The target was a DUF2187 domain-containing protein from Bacillaceae.

Target sequence: MNELGIAKFKANVQVGDIIRVGTTEIGYNDEKLSYHGEVIAIRDKDFILRESVVEFTISYKSVYWHCAE

Starting binder sequence: MSFIEQVRSILENSARKSPRLAYEIEIDPETGIIDLTLYIAKDDDDYYYYDNYENYNTVHMRFRYATAKERTLVLIMLRRILRRIKPQ

The two are predicted to dock like this:
């Protein structure tokens, strides 16, 4: 996301929300990495999603898509 | 085999089968926290770069493993995450 997208994310997404996130990071098989989890932290340059026992740290710059639930 | 040995074995086996995959792991038994970073080469030719992070995508993960239930879930989730990165 650019700076405008990051500002909109921070304004619309709250700690506790369940979201899906698509990132530009490429997995082994050239598939883009995506995440599904609860937002547990919103920080200046990244945010943290929890999926089960895993906390993923995700940079806003790598996010190209997100939605609720 | 201990829990920590199982985690390291899963990572080593995945990295062995997948030349584009490297990892760094830090385990703190006092806090019961694992910090794991996966490095995934952006191109097949990029896996030769051992000190050039510009050529890698990264996945940053933190696991709690203080209880037996958490340890079981870590193993399940770790295998699931690695399958998403390295489909069979």

All structures and binding outcomes described here were computed predictions, and none was measured in an assay.

## Variant 1: N57M+H60F

In a word, the prediction for binder mutations N57M+H60F was neutral against the starting design, which remained the parent (the best design so far). In binder strand 3, N57 had packed against target E25 and I26 and hydrogen-bonded to the I26 backbone. Methionine gave up that bond and lay against target I26 and L33. F60 kept the backbone hydrogen bond from H60 to target T57. Elsewhere, binder R64 gained a backbone bond with target V53, while binder V59 lost contact with target F56, so gains and losses may have balanced.

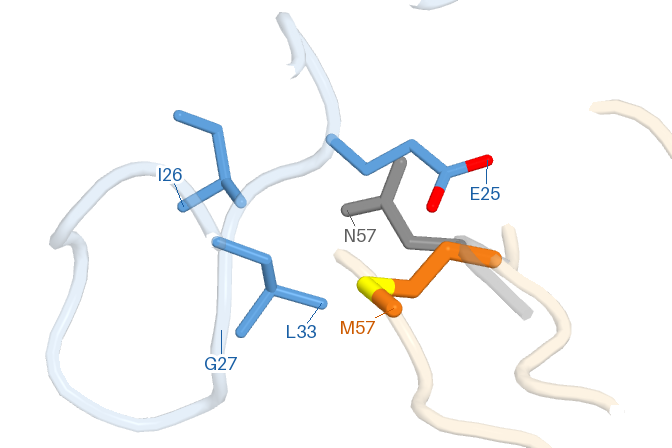
Binder mutation N57M, with the old side chain in gray, the new one in orange, and target E25, I26, G27 and L33 in blue. The close-ups each come from a single predicted structure, whose polar contacts are dashed; some don't hold up in repeat predictions, and the text doesn't count them.

## Variant 2: R84Q

The predicted effect of R84Q on binding was neutral. This position in binder helix 2 traded a salt bridge with target E51 for contact with target L33. Binder R80 formed a bridge to E51 instead, which may have compensated.

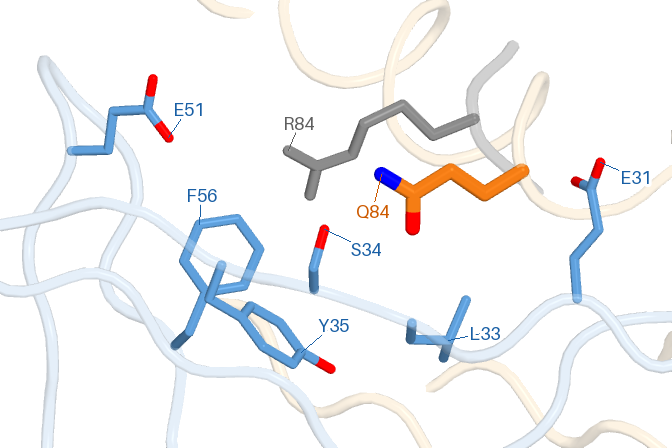
R84Q with target E31, L33, S34, Y35, E51 and F56.

## Variant 3: R20K

R20K was predicted to bind neither more tightly nor more loosely than the parent. The binder loop residue still rested against target Y28 but no longer hydrogen-bonded to its backbone, suggesting that the bond contributed little.

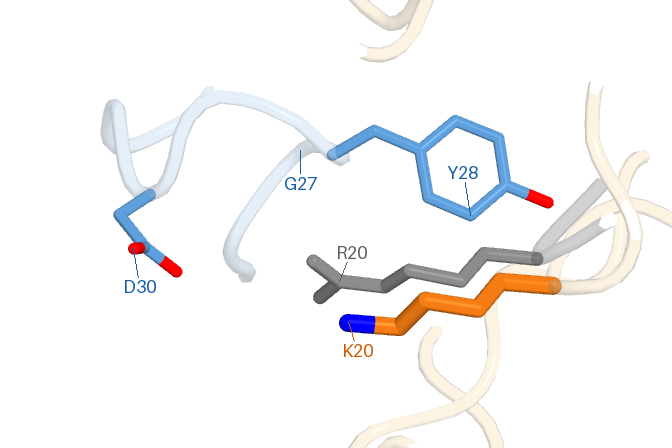
R20K with target G27, Y28 and D30.

## Variant 4: R62N

The computed verdict on R62N was worse. In binder strand 3, R62 had paired with target E55 backbone to backbone. The variant could not be placed reliably on the target, so its contacts offered no explanation. Asparagine's low preference for strands may have unsettled the pairing.

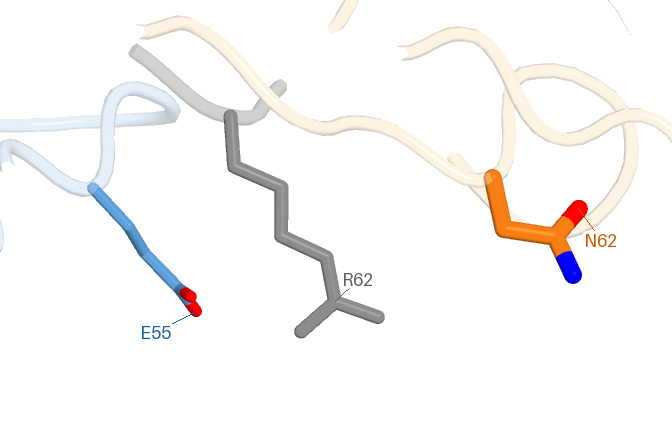
R62N laid onto the parent's pose, with target E55.

## Variant 5: R64L+L73Q

R64L+L73Q had a neutral effect on predicted binding. In binder strand 3, R64 had only grazed target V53, whereas L64 made a backbone hydrogen bond with it. In helix 2, Q73 leaned on the same valine as leucine had, and binder M77 lost contact with target S52. The parent was retained.

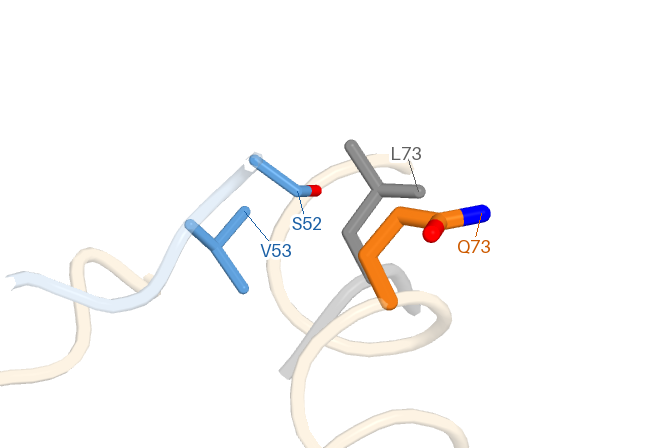
L73Q with target S52 and V53.

## Variant 6: I40L

I40L left modelled binding neither tighter nor looser. In binder strand 2, isoleucine had sat against target G27 and Y28, while leucine only brushed target I26 and L33. The original packing therefore appeared dispensable.

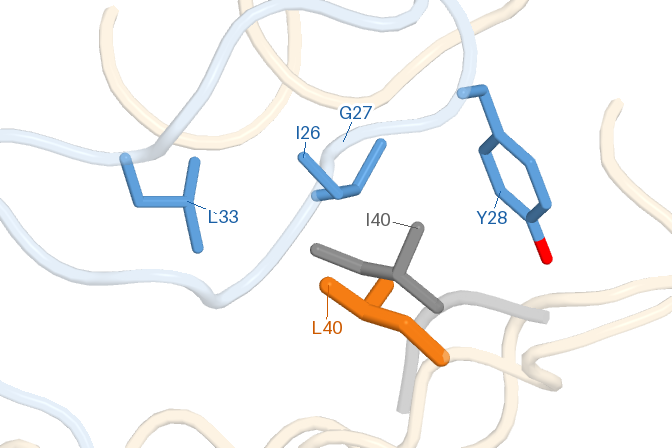
I40L with target I26, G27, Y28 and L33.

## Variant 7: I81T+I85V

Put briefly, the prediction for I81T+I85V was far better, and this variant became the parent. Both mutations shortened side chains in binder helix 2. I81 had packed against target V54 and F56, but T81 scarcely reached F56. I85 had contacted target Y28 and bonded to its backbone, whereas V85 met target L33.

Binder strand 3 also gained backbone hydrogen bonds, from T58 to target E25 and from R64 to target V53, and R64 came against target E55. A less bulky helix may have let the strand pair more fully, although neither mutation was tested alone.

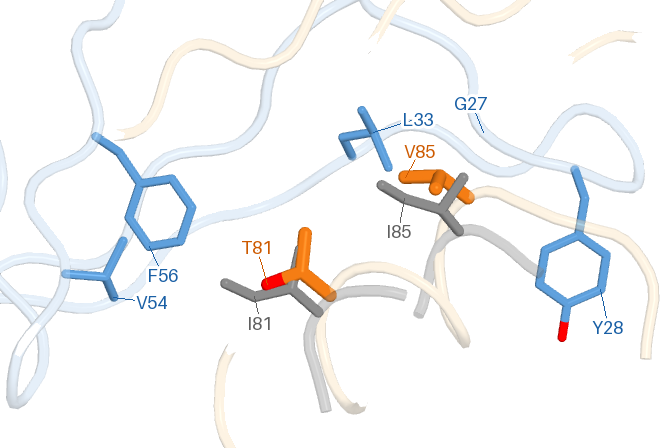
I81T+I85V with target G27, Y28, L33, V54 and F56.

## Variant 8: N57L+R64P

The computed effect of N57L+R64P was strongly unfavorable for binding. At one end of binder strand 3, L57 still touched target E25 but lost asparagine's packing and hydrogen bond with target I26. At the other, P64 touched target V53 without the backbone bond, and the salt bridge to target E55 was gone. Binder T58 also lost its bond to target E25.

Proline lacks a backbone NH and fits strands poorly, making it a plausible cause, but its effect was not separated from that of N57L.

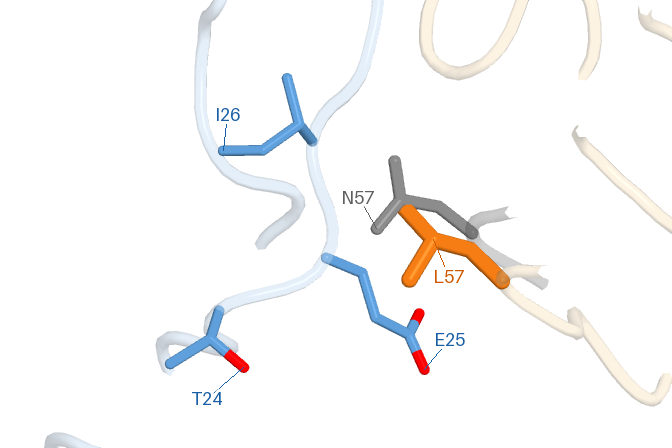
N57L with target T24, E25 and I26.

## Variant 9: M61A

M61A was predicted to give a tighter binder and was carried forward. In binder strand 3, methionine had contacted target V54 and F56, while alanine reached only F56. Binder M77 gained contact with target V53 as binder F63 lost it. Removing bulk may have eased the fit against this hydrophobic patch, though the contacts alone did not explain the gain.

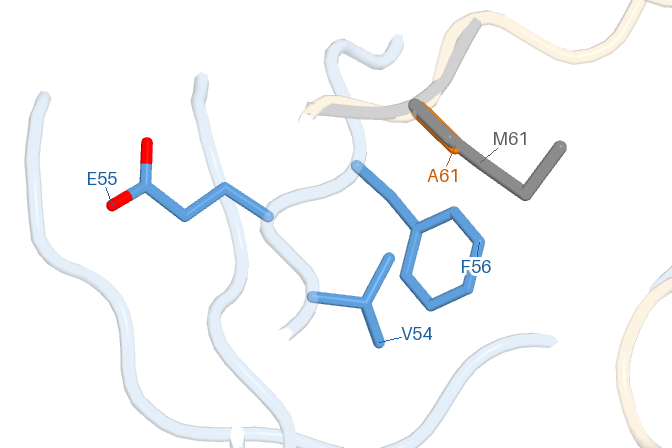
M61A with target V54, E55 and F56.

## Variant 10: K86A

The computed verdict on K86A was far better, making this variant the parent. Both lysine and alanine at this binder loop position only skimmed target Y28. However, binder R84 gained a backbone hydrogen bond with Y28, while binder R20 lost its contact with that tyrosine. The benefit was probably indirect, with alanine favoring a backbone shape that allowed the new bond.

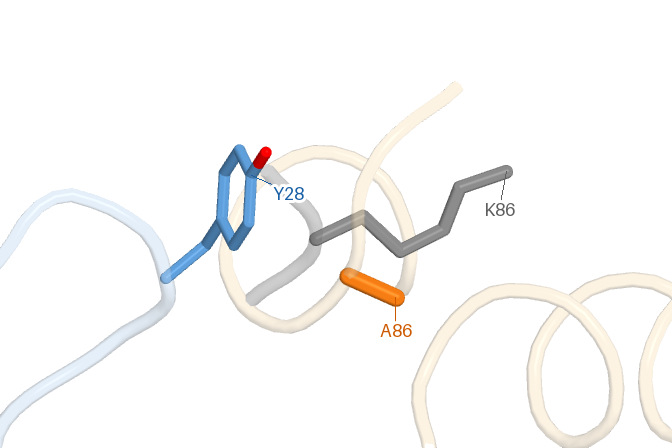
K86A with target Y28.

## Variant 11: T58N

T58N was neutral for predicted binding. Both residues hydrogen-bonded to target E25 through the backbone of binder strand 3, which probably made the side chain less important.

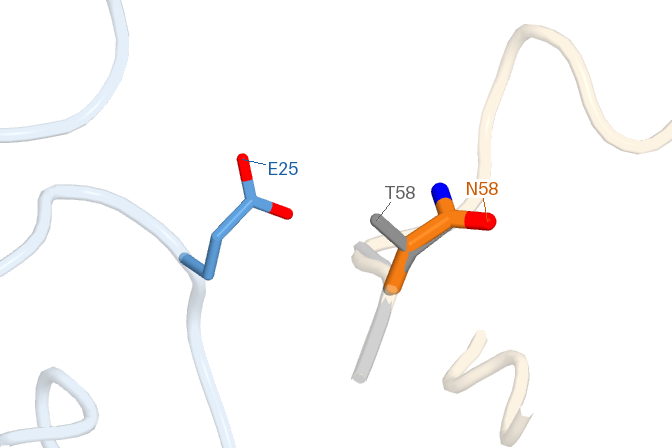
T58N with target E25.

## Variant 12: V59Y+F63M

V59Y+F63M was predicted to bind far more loosely than the parent. In binder strand 3, V59 had rested on target F56, and F63 on target V54. No reliable bound arrangement emerged for the variant. Tyrosine may have crowded the interface, or methionine may have replaced the aromatic ring poorly, but the two effects could not be distinguished.

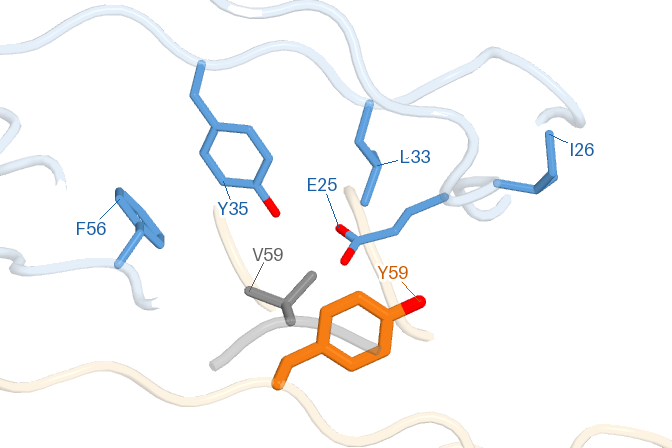
V59Y with target E25, I26, L33, Y35 and F56.

## Variant 13: R64F+P87M

In short, the prediction for R64F+P87M was neutral. F64 in binder strand 3 kept the backbone bond with target V53 and exchanged the salt bridge to target E55 for packing against target R50 and E55. In the binder's terminal loop, M87 contacted target Y28 as proline had. The preserved contacts apparently sufficed.

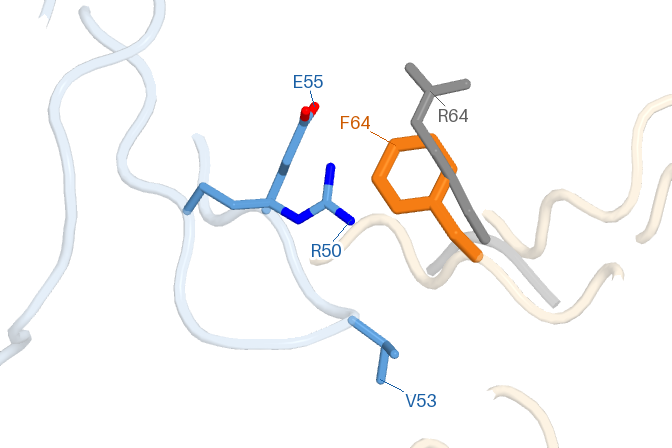
R64F with target R50, V53 and E55.

## Variant 14: A86G

The modelled effect of A86G was unfavorable for binding. Contact between this binder loop position and target Y28 stayed marginal, but binder R84 lost its backbone bond with Y28. Binder S18, R20 and I40 gained contact with the tyrosine without rescuing the outcome. Since the bond appeared with alanine but with neither lysine nor glycine, the loop may have needed a small residue with limited flexibility.

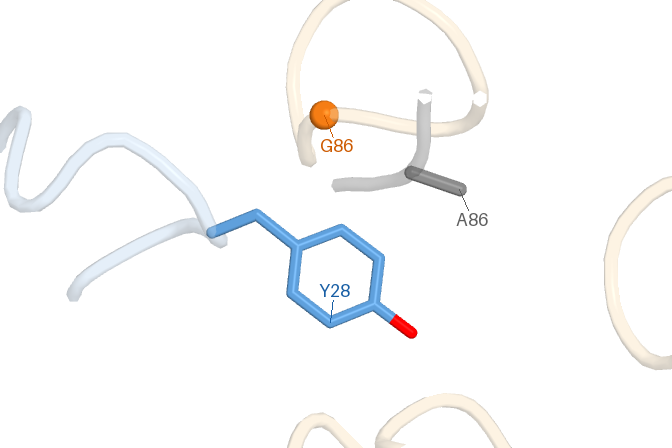
A86G with target Y28.

## Variant 15: P87K

P87K was expected to bind about as tightly as the parent. Proline in the binder's terminal loop had packed against target Y28, which lysine hardly reached, so that contact seemed to matter little.

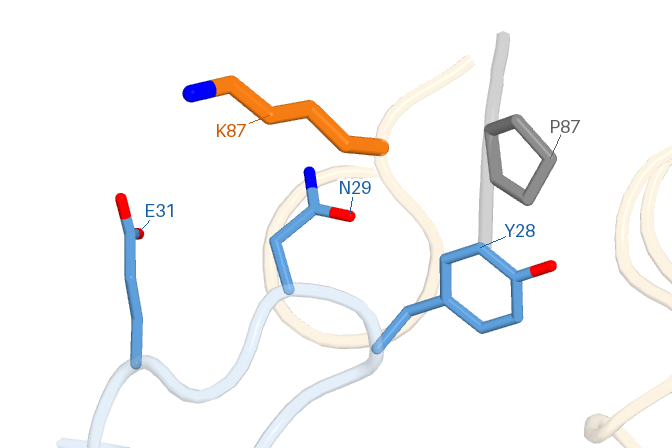
P87K with target Y28, N29 and E31.

## Variant 16: F63V

In a word, the prediction for F63V was worse. Valine in binder strand 3 still met target V54, but target V53 lost its backbone bond with binder R64 and its contacts with binder E70 and V74. The larger ring may have supported both the strand and helix 2 around V53.

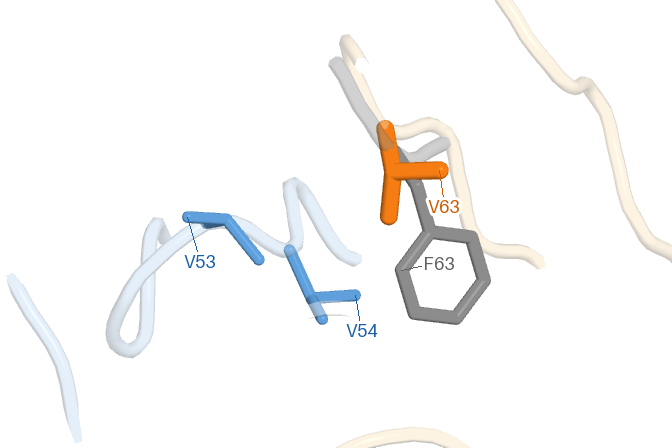
F63V with target V53 and V54.

## Variant 17: N57H+V74Y

N57H+V74Y had an unfavorable effect on predicted binding. H57 in binder strand 3 kept asparagine's contacts and added a hydrogen bond to target E25. In helix 2, V74 had touched target V53, whereas Y74 lay on target V54. Binder F63 shifted the opposite way, and binder R64 lost its backbone bond with V53 and its salt bridge with target E55. Tyrosine may have displaced F63, although neither mutation was isolated.

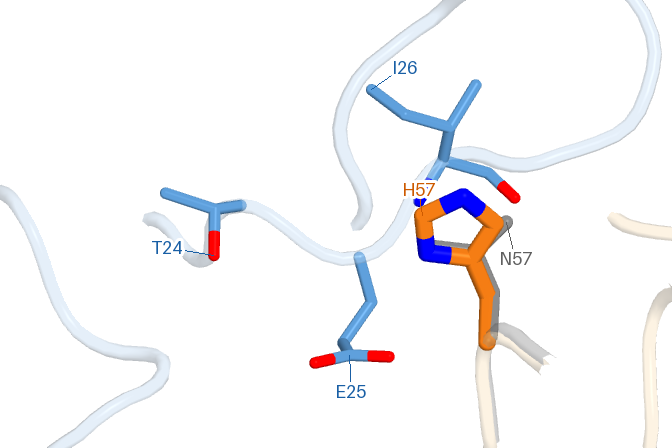
N57H with target T24, E25 and I26.

## Variant 18: R84Y

R84Y made computed binding neither tighter nor looser. Tyrosine in binder helix 2 preserved the backbone bond with target Y28 but lost arginine's hydrogen bond to the backbone of target S34, which thus seemed expendable.

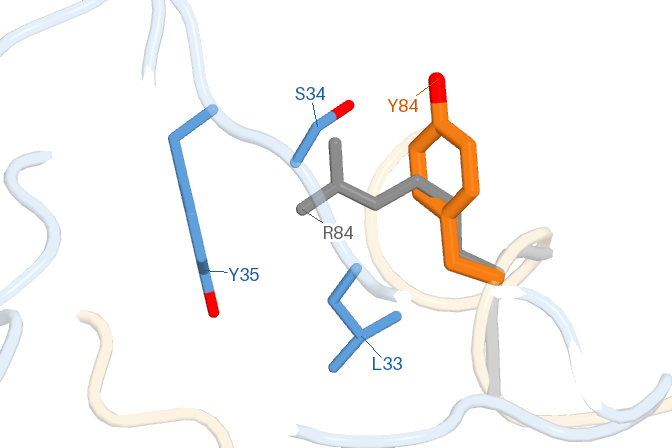
R84Y with target L33, S34 and Y35.

## Variant 19: R64V

The computed verdict on R64V was neutral, and the parent was retained. Valine in binder strand 3 kept the backbone bond with target V53. The salt bridge to target E55 passed to binder R62, possibly offsetting the lost charge.

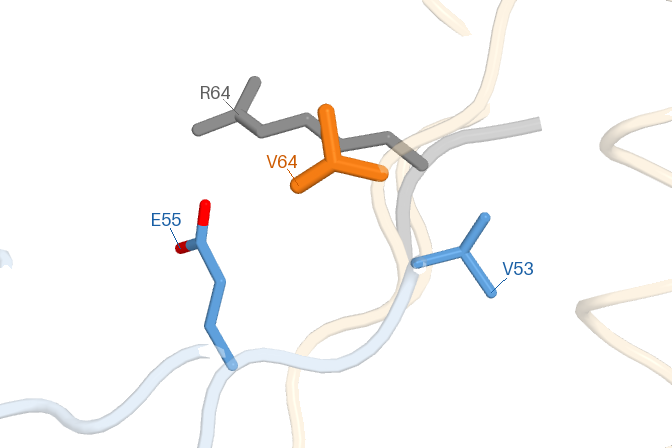
R64V with target V53 and E55.

## Final design

The best design carried M61A+I81T+I85V+K86A. It was predicted to bind far better than the starting design, with a confidently modelled interface.

Final binder sequence: MSFIEQVRSILENSARKSPRLAYEIEIDPETGIIDLTLYIAKDDDDYYYYDNYENYNTVHARFRYATAKERTLVLIMLRRTLRRVAPQ

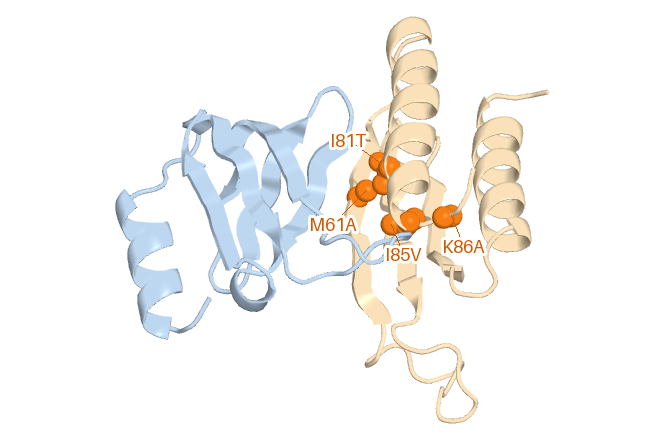
The final complex, with the target in pale blue, the binder in pale orange, and side chains that differ from the start as orange spheres.

## What the target wanted from a binder

The predictions favored a binder strand held by backbone hydrogen bonds, with binder positions 58, 60, 62 and 64 meeting target E25, T57, E55 and V53, respectively. Several of these side chains could vary: position 58 accepted threonine or asparagine, and position 64 accepted arginine, leucine, phenylalanine or valine. Individual salt bridges appeared replaceable.

Against the hydrophobic patch of target V53, V54 and F56, the predictions favored side chains of particular sizes. The binder did best with compact valine at 59, small alanine at 61 and aromatic phenylalanine at 63. Helix 2 covered target V53 with binder E70, L73, V74 and M77, and fared better with the smaller pair T81 and V85. Near target Y28, alanine was preferred at binder position 86, apparently because it supported a backbone bond from position 84.

The predictions argued against asparagine at binder position 62, valine at 63, and glycine or lysine at 86. They also disfavored the paired mutations that put proline into the strand at 64 or a bulky tyrosine at 59 or 74.